The target is a DUF2004 domain-containing protein: MNYLLNKEDFILYESKYVSTYEFDDENINVTIYKDDFTQEEIDFINKLINLYEKNLPKIALACVNSDTFKYCFPEETVESIIPKLGKPIFRRMRNTTLLIYTEHTIDNDHILDIEFEGLYEDIFDVGIDG

The starting antibody Fv, numbered sequentially along each chain: VH: EVQLVQSGAEVKKPGESLKISCKGSGYDFTNSFIGWVRQMPGKGLEWMGYIFFLKLGTRYSEKFKVQVTISADKSISTAYLQWSSLKASDTAMYYCARDDLLIYFGEVYDVWGQGTLVTVSS VL: DIVMTQTPLSLSVTPGQPASISCRSSQSLLTYSGVNLLHWYLQKPGQSPQLLIYEGKYQFSGVPDRFSGSGSGTDFTLKISRVEAEDVGVYYCMQSVELPLTFGQGTKVEIK

Folding the sequences together gives this model.
């Protein structure tokens, strides 16, 4: 899939530019801090979105290997997690990217979030909130 | 435009149960957290806990974890704070406040209810 | 728990003069992602708290430009460039780095 967001697709809400769009019955939410809102950031986000499906196995592996999953969801595997994740919110931070899964089906009570650097290069945090 | 409206003041006796409400309007609360904050007479603000509307997941301050129950009915955009057995020390003002996951990083309470005064006395 | 310490606890200001409130945390509020999770609220007499500044420096919509936030890590400052009568009340900082969320003890601002 090729998603191509441009500056006009974002609306300013408080400290962030926010974009919401539909593709194949899914809404994808993207946020960029207003202080960092540049064409370079938009290009980076477009790369993240277009590489997402290819990197699902890496994301799932980071989950399975995390302390969070070992404690809370020890029966989950890479294969079992992938169909349960649902759609993420892509939140660009100043130094990192946060993927937020509010609609996952791994449990009924928690939000799953994943933080990484680069283009899925260093997935260093897997957490639950809720 | 975005509002949280709380239920009215309550006068109760020790041992009685109570459920107070916080109804949101003017926004889609799907990705919202509703926090509860206590203010004892003449004192500062104390965070009690929050609920996430989409999944109804809750988190509590350890101090309040066994004292109250936080719940919600997302069909009417309403959160609740509930005691099974009130104590005189529960006399306070209780605020609800909204945090929106899409807008803020972390818990940022940008909309507050008007407060519900709960008085517990014999 | 993260302890939030505000100074001064009380401040009496001549109208039109600046005011400055300090908030210090027992742990850094700067996240790995580069965001400070420190927020400022005002509670006017008889009212609910209202958001002034979030994430250390962002002014909430509708808040007058005379309010500004600065600082990073463990030391934060709220400044009011020219205090007006409507600014009286108690100012609180709050951290949202970890649960439980914790407030400072409050700074009461009065007009003298």
């Amino acid at each position: 899939m090729n998603y191509l967001l441009n500056k006009e697709d974002f609306i300013l809400y408080e400290s962030k530019y926010v974009s919401t769009y539909e593709f194949d019955d899914e809404n994808i939410n993207v946020t960029i801090y207003k202080d960092d809102f540049t064409q370079e950031e938009i290009d980076f986000i477009n790369k993240l979105i277009n590489l997402y499906e290819k990197n699902l196995p890496k994301i799932a592996l980071a989950c399975v290997n995390s302390d969070t999953f070992k404690y809370c969801f020890p029966e989950e595997t890479v294969e079992s997690i992938i169909p349960k994740l649902g759609k993420p919110i892509f939140r660009r931070m100043r130094n990192t990217t946060l993927l937020i899964y509010t609609e996952h089906t791994i449990d009924n009570d928690h939000i799953l979030d994943i933080e990484f650097e680069g283009l899925y290069e260093d997935i260093f945090d897997v957490g639950i909130d809720g | 435009e975005v509002q949280l409206v709380q239920s009215g003041a309550e006068v109760k006796k020790p041992g009685e149960s109570l459920k107070i409400s916080c109804k949101g309007s003017g926004y889609d609360f799907t990705n919202s957290f509703i926090g509860w904050v206590r203010q004892m007479p003449g004192k500062g603000l104390e965070w009690m806990g929050y609920i996430f509307f989409l999944k109804l997941g809750t988190r509590y301050s350890e101090k309040f974890k066994v004292q109250v129950t936080i719940s919600a009915d997302k069909s009417i955009s309403t959160a609740y704070l509930q005691w099974s057995s009130l104590k005189a020390s529960d006399t306070a003002m209780y605020y609800c406040a909204r945090d929106d996951l899409l807008i803020y990083f972390g818990e940022v309470y940008d909309v507050w209810g008007q407060g519900t005064l709960v008085t517990v006395s014999s | 728990d993260i302890v939030m310490t505000q100074t001064p606890l009380s401040l009496s200001v001549t109208p039109g003069q600046p005011a400055s409130i300090s908030c210090r945390s027992s742990q850094s509020l700067l996240t790995y992602s580069g965001v400070n999770l420190l927020h400022w609220y005002l509670q006017k007499p008889g009212q609910s708290p209202q958001l002034l500044i979030y994430e250390g420096k962002y002014q909430f919509s509708g808040v007058p430009d005379r309010f500004s936030g600065s600082g990073s890590g463990t030391d934060f400052t709220l400044k009011i460039s020219r205090v007006e009568a409507e600014d009286v009340g108690v100012y609180y900082c709050m951290q949202s780095v970890e649960l439980p969320l914790t407030f400072g003890q409050g700074t009461k601002v009065e007009i003298k």

All structures and binding outcomes described here are computed predictions, not measurements.

## Mutant 1: light-chain Y58R

Light-chain Tyr58, in CDR-L2, rests against target Ser15, Tyr33 and Lys34 and hydrogen-bonds to Asp35. Consider Y58R, which is predicted to worsen binding greatly.

No reliable pose emerges, so there are no new contacts to inspect. Arginine could in principle pair with target Asp35, but probably cannot replace the ring's broad packing surface. The starting design remains the current lead.

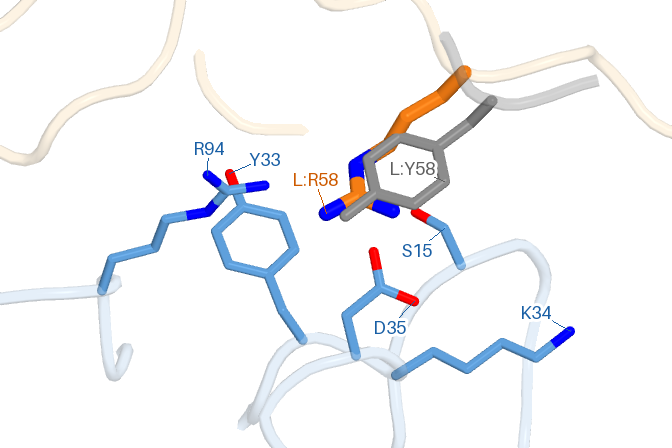
Light-chain Y58R, with the old side chain gray, the new one orange, and target Ser15, Tyr33, Lys34 and Asp35 blue. The close-ups each come from a single predicted structure, whose polar contacts are dashed; some don't hold up in repeat predictions, and the text doesn't count them.

## Mutant 2: heavy-chain I103F

Heavy-chain Ile103, in CDR-H3, touches target Glu14 and hydrogen-bonds through its backbone to Lys16. According to the prediction, I103F makes the binder far worse at holding the target.

Again the complex cannot be modelled with confidence. The larger ring may crowd this spot and displace the loop's backbone. Isoleucine stays.

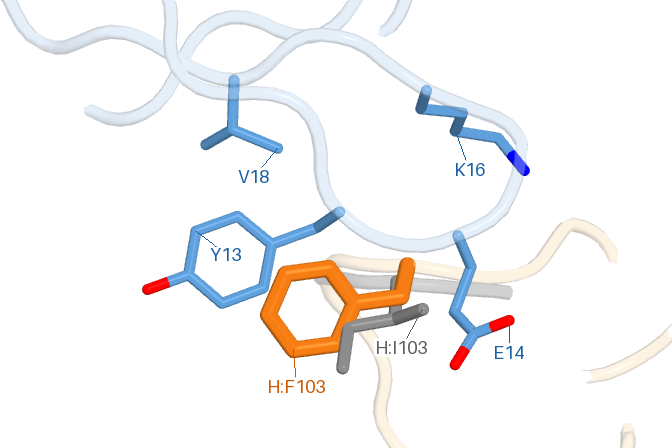
Heavy-chain I103F beside target Tyr13, Glu14, Lys16 and Val18.

## Mutant 3: heavy-chain G57A

Heavy-chain Gly57, in CDR-H2, only grazes target Asp109. For the G57A mutant, the predicted affinity improves.

Alanine's methyl group settles against target Asp109, while heavy-chain Arg59 gains a salt bridge to that residue and a hydrogen bond to its backbone. Being less flexible than glycine, alanine may steady the loop as well as fill a gap. This mutant becomes the current lead.

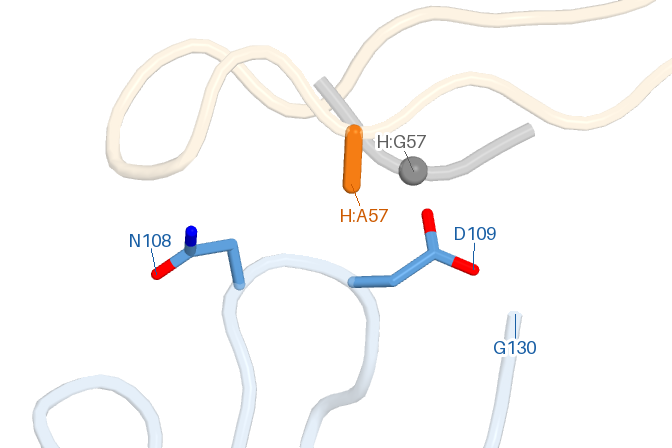
Heavy-chain G57A beside target Asn108, Asp109 and Gly130.

## Mutant 4: light-chain Q59R

Light-chain Gln59, in CDR-L2, makes only glancing contact with target Glu14. Consider Q59R, which is expected to leave binding about the same.

Arginine also just brushes the glutamate and forms no salt bridge, suggesting that opposite charges need suitable geometry to help. The edit is not kept.

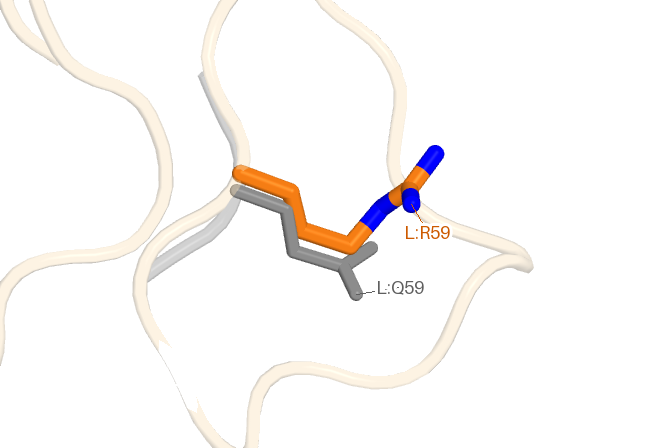
Light-chain Q59R, with no target residue near enough to draw.

## Mutant 5: heavy-chain R98Y

Heavy-chain Arg98, at the base of CDR-H3, has no lasting contact with the target. According to the prediction, R98Y makes the binder neither clearly better nor worse at holding it.

Tyrosine makes no steady contact either, which probably explains the tolerance. Heavy-chain Asn31 gains a hydrogen bond to target Thr102 without evident benefit. The current lead is unchanged.

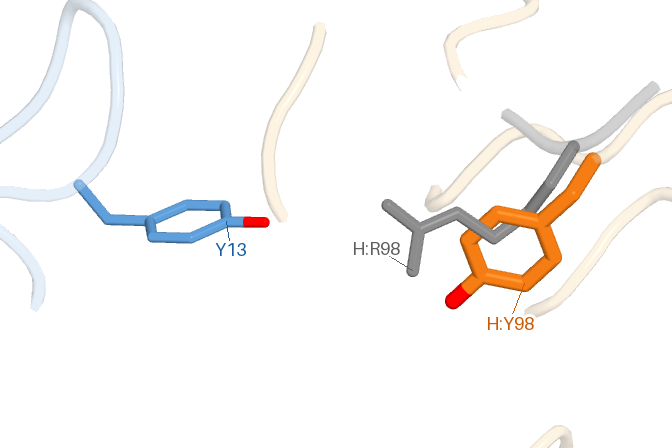
Heavy-chain R98Y near target Tyr13.

## Mutant 6: heavy-chain N31R

In the current lead, heavy-chain Asn31 of CDR-H1 scarcely reaches target Thr102. For the N31R mutant, the computed affinity improves.

Arginine forms no persistent contact in this model, so the contacts do not explain the gain. N31R joins G57A in the current lead.

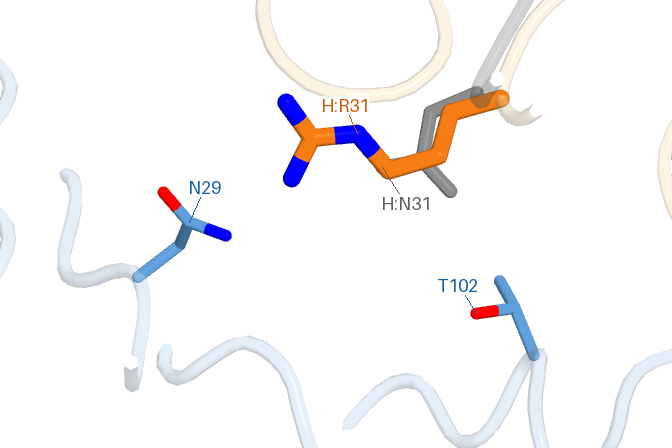
Heavy-chain N31R near target Asn29 and Thr102.

## Mutant 7: heavy-chain F105P

Heavy-chain Phe105, in CDR-H3, lies against the hydrophobic target residues Met93 and Leu98. Consider F105P, which leaves predicted binding roughly where it was.

Proline keeps the contact with Met93 but loses Leu98. Meanwhile, light-chain Ser33 gains backbone-to-backbone hydrogen bonds with target Arg94 and Asn95 and touches Thr96. The gains and the loss may cancel, and the current lead retains phenylalanine.

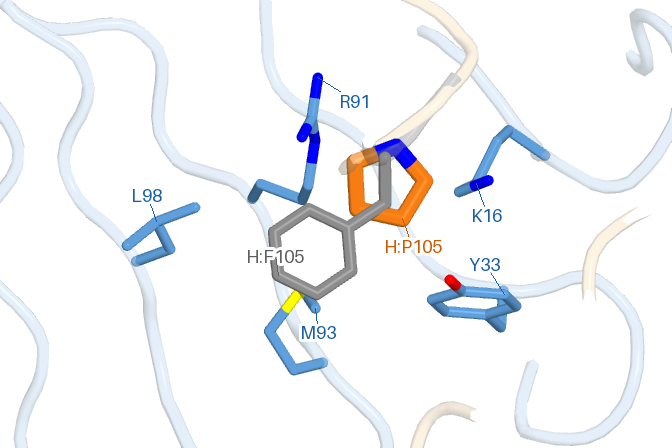
Heavy-chain F105P among target Lys16, Tyr33, Arg91, Met93 and Leu98.

## Mutant 8: heavy-chain L54I

Heavy-chain Leu54, in CDR-H2, leans on target Thr102. According to the prediction, L54I leaves the binder about as good at holding the target.

Isoleucine touches target Glu103 instead. With the same size but different branching, it seems to trade one modest contact for another. Leucine stays.

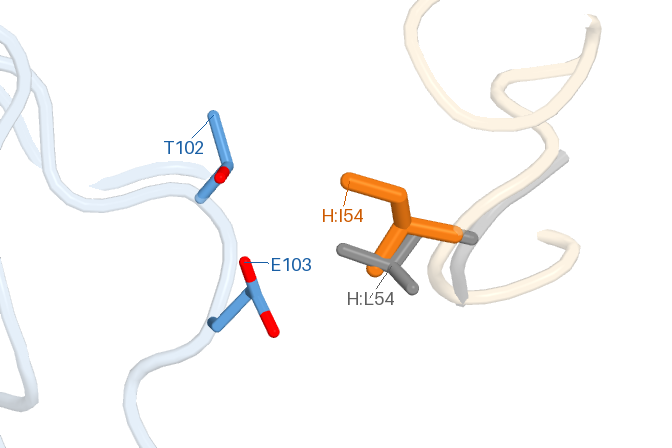
Heavy-chain L54I beside target Thr102 and Glu103.

## Mutant 9: heavy-chain T58K and Y104I

Heavy-chain Thr58, in CDR-H2, brushes target Asp109, while the backbone of heavy-chain Tyr104, in CDR-H3, hydrogen-bonds to target Arg91. For the mutant combining T58K and Y104I, the predicted affinity declines sharply.

Lys58 finds no steady partner, and Ile104 only skims target Arg91. Heavy-chain Arg59 gains a hydrogen bond to target His110 but loses its salt bridge to Asp109. Hydrogen bonds from heavy-chain Leu102 to target Arg91 and from light-chain Tyr54 to target Glu14 also disappear. Beta-branched isoleucine might distort CDR-H3, or lysine might disturb neighbouring Arg59, but neither edit can be singled out. Both are dropped.

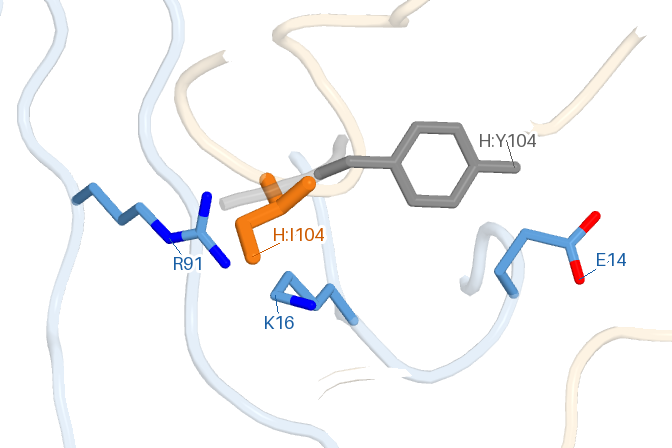
Heavy-chain Y104I near target Glu14, Lys16 and Arg91.

## Mutant 10: heavy-chain F53P and light-chain K57T

Heavy-chain Phe53, in CDR-H2, has no stable target contact. Light-chain Lys57, in CDR-L2, forms a salt bridge with target Asp35 but also sits near positively charged Arg94. Consider F53P with K57T, which together are predicted to improve binding.

Neither new residue touches the target consistently. Heavy-chain Ala57 now reaches target Gly130, while heavy-chain Lys55 and Arg59 lose some hydrogen bonds. Threonine may relieve charge repulsion, and proline may reshape CDR-H2, but their contributions cannot be separated. Both enter the current lead.

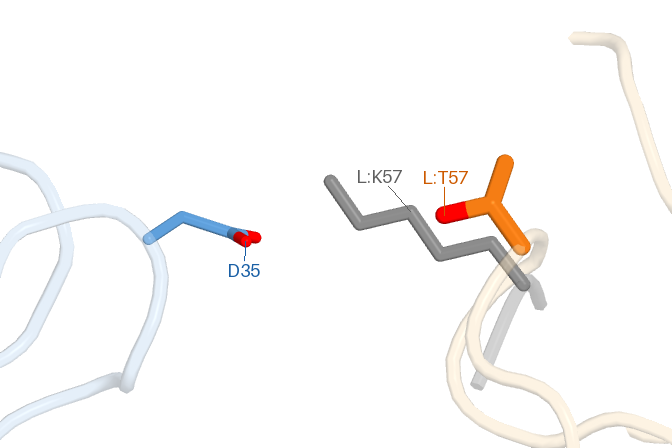
Light-chain K57T near target Asp35.

## Mutant 11: light-chain E55F

Light-chain Glu55, in CDR-L2, sits against target Tyr33 and hydrogen-bonds to it. According to the prediction, E55F makes the binder much worse at holding the target.

Phenylalanine contacts target Tyr33 and Met93 but cannot supply the hydrogen bond. Heavy-chain Leu102 and Ile103 also lose contact with target Thr31 and Glu14, respectively. The ring probably both removes a useful polar interaction and nudges CDR-H3 aside. Glutamate stays.

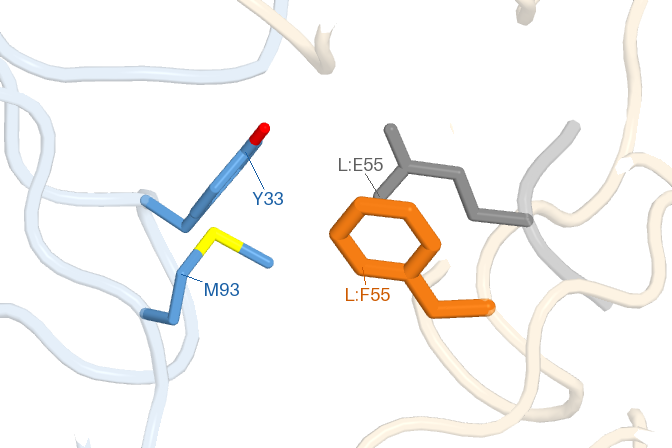
Light-chain E55F beside target Tyr33 and Met93.

## Mutant 12: light-chain S33R

Light-chain Ser33, in CDR-L1, nestles against target Met93. For the S33R mutant, the modelled affinity falls steeply.

The new contacts look attractive: arginine touches target Met93 and Leu98 and forms salt bridges with Asp113, Glu115 and Asp125. However, heavy-chain Ala57 and Phe105 lose packing against target Gly130 and Leu98, and heavy-chain Leu102 loses its backbone hydrogen bond to target Arg91. Fitting in a long, charged side chain and stripping away its water may cost more than the salt bridges return. Serine stays.

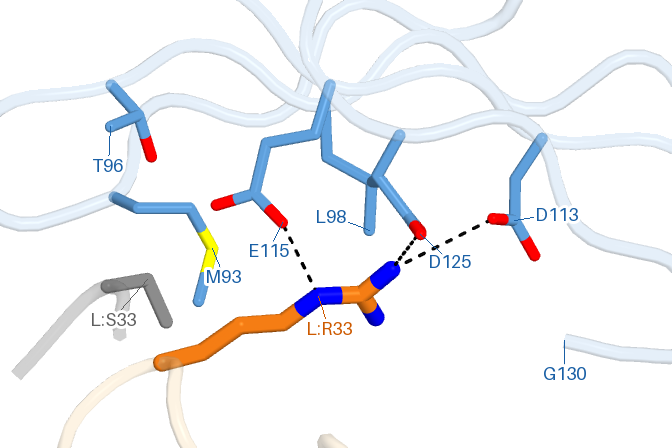
Light-chain S33R among target Met93, Leu98, Asp113, Glu115 and Asp125.

## Mutant 13: heavy-chain F105P

Heavy-chain Phe105 still contacts target Met93 and Leu98, but the current lead has acquired heavy-chain F53P and light-chain K57T since mutant 7. Consider F105P again, which this time is predicted to improve binding.

As before, proline keeps target Met93, and light-chain Ser33 gains a backbone hydrogen bond with target Arg94. Now heavy-chain Arg59 also regains its bond to the backbone of target Asp109 and adds a salt bridge to Asp129. Packing against target Gly130 is lost, as is the bond from heavy-chain Leu102 to target Arg91. The Arg59 gains may tip the balance, suggesting that an edit's value depends on its background. This mutant becomes the current lead.

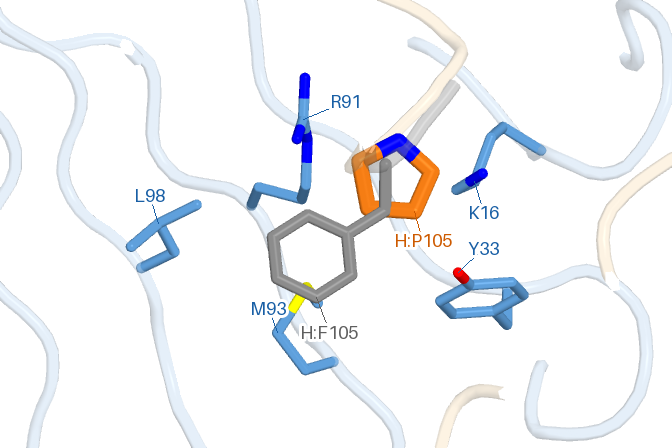
Heavy-chain F105P with target Lys16, Tyr33, Arg91, Met93 and Leu98.

## Mutant 14: heavy-chain E107Q

Heavy-chain Glu107, in CDR-H3, makes no sustained contact with the target. For the E107Q mutant, the predicted affinity holds about steady.

Glutamine makes none either. Target Lys16 loses its packing with heavy-chain Ile103 and its salt bridge with light-chain Glu55, apparently at little net cost. The edit is not carried forward.

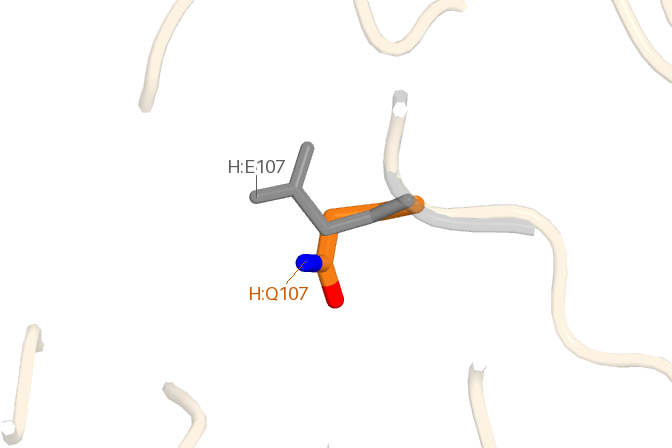
Heavy-chain E107Q, with no target residue close enough to show.

## What the target wants

The best design overall is mutant 13: VH: EVQLVQSGAEVKKPGESLKISCKGSGYDFTRSFIGWVRQMPGKGLEWMGYIFPLKLATRYSEKFKVQVTISADKSISTAYLQWSSLKASDTAMYYCARDDLLIYPGEVYDVWGQGTLVTVSS VL: DIVMTQTPLSLSVTPGQPASISCRSSQSLLTYSGVNLLHWYLQKPGQSPQLLIYEGTYQFSGVPDRFSGSGSGTDFTLKISRVEAEDVGVYYCMQSVELPLTFGQGTKVEIK

It carries heavy-chain N31R, F53P, G57A and F105P with light-chain K57T. Its interface is modelled confidently, and it is predicted to bind far better than the start.

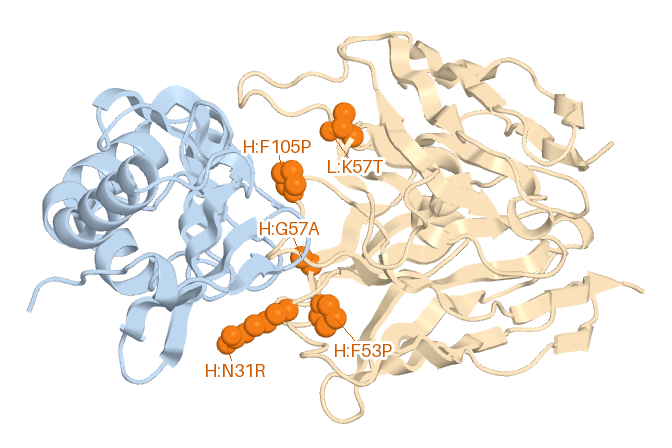
The whole final complex, with the target pale blue, the binder pale orange, and side chains that differ from the start as orange spheres.

On the heavy chain, the predictions favor positive charges facing the target's acidic loop residues. In the final model, Arg31 pairs with target Glu103, and Arg59 with target Asp109 and Asp129, with a small alanine nearby at 57. Aromatic Phe33 and Phe52 cover target Ile111. CDR-H3 supplies backbone hydrogen bonds to target Lys16 and Arg91, with isoleucine preferred to phenylalanine at 103 and, in this background, proline at 105.

On the light chain, they favor tyrosine at 58 for packing and hydrogen bonding, glutamate at 55 as a polar partner for target Tyr33, and a small serine at 33 whose backbone meets target Arg94 and Asn95. Light-chain Tyr32 and Tyr54, never varied, hydrogen-bond to target Glu117 and Glu14.

The predictions argue against arginine at light-chain 33 or 58, phenylalanine at light-chain 55 or heavy-chain 103, and heavy-chain T58K combined with Y104I. Where the surfaces already meet closely, they favor preserving shape and hydrogen bonds over adding bulk or charge.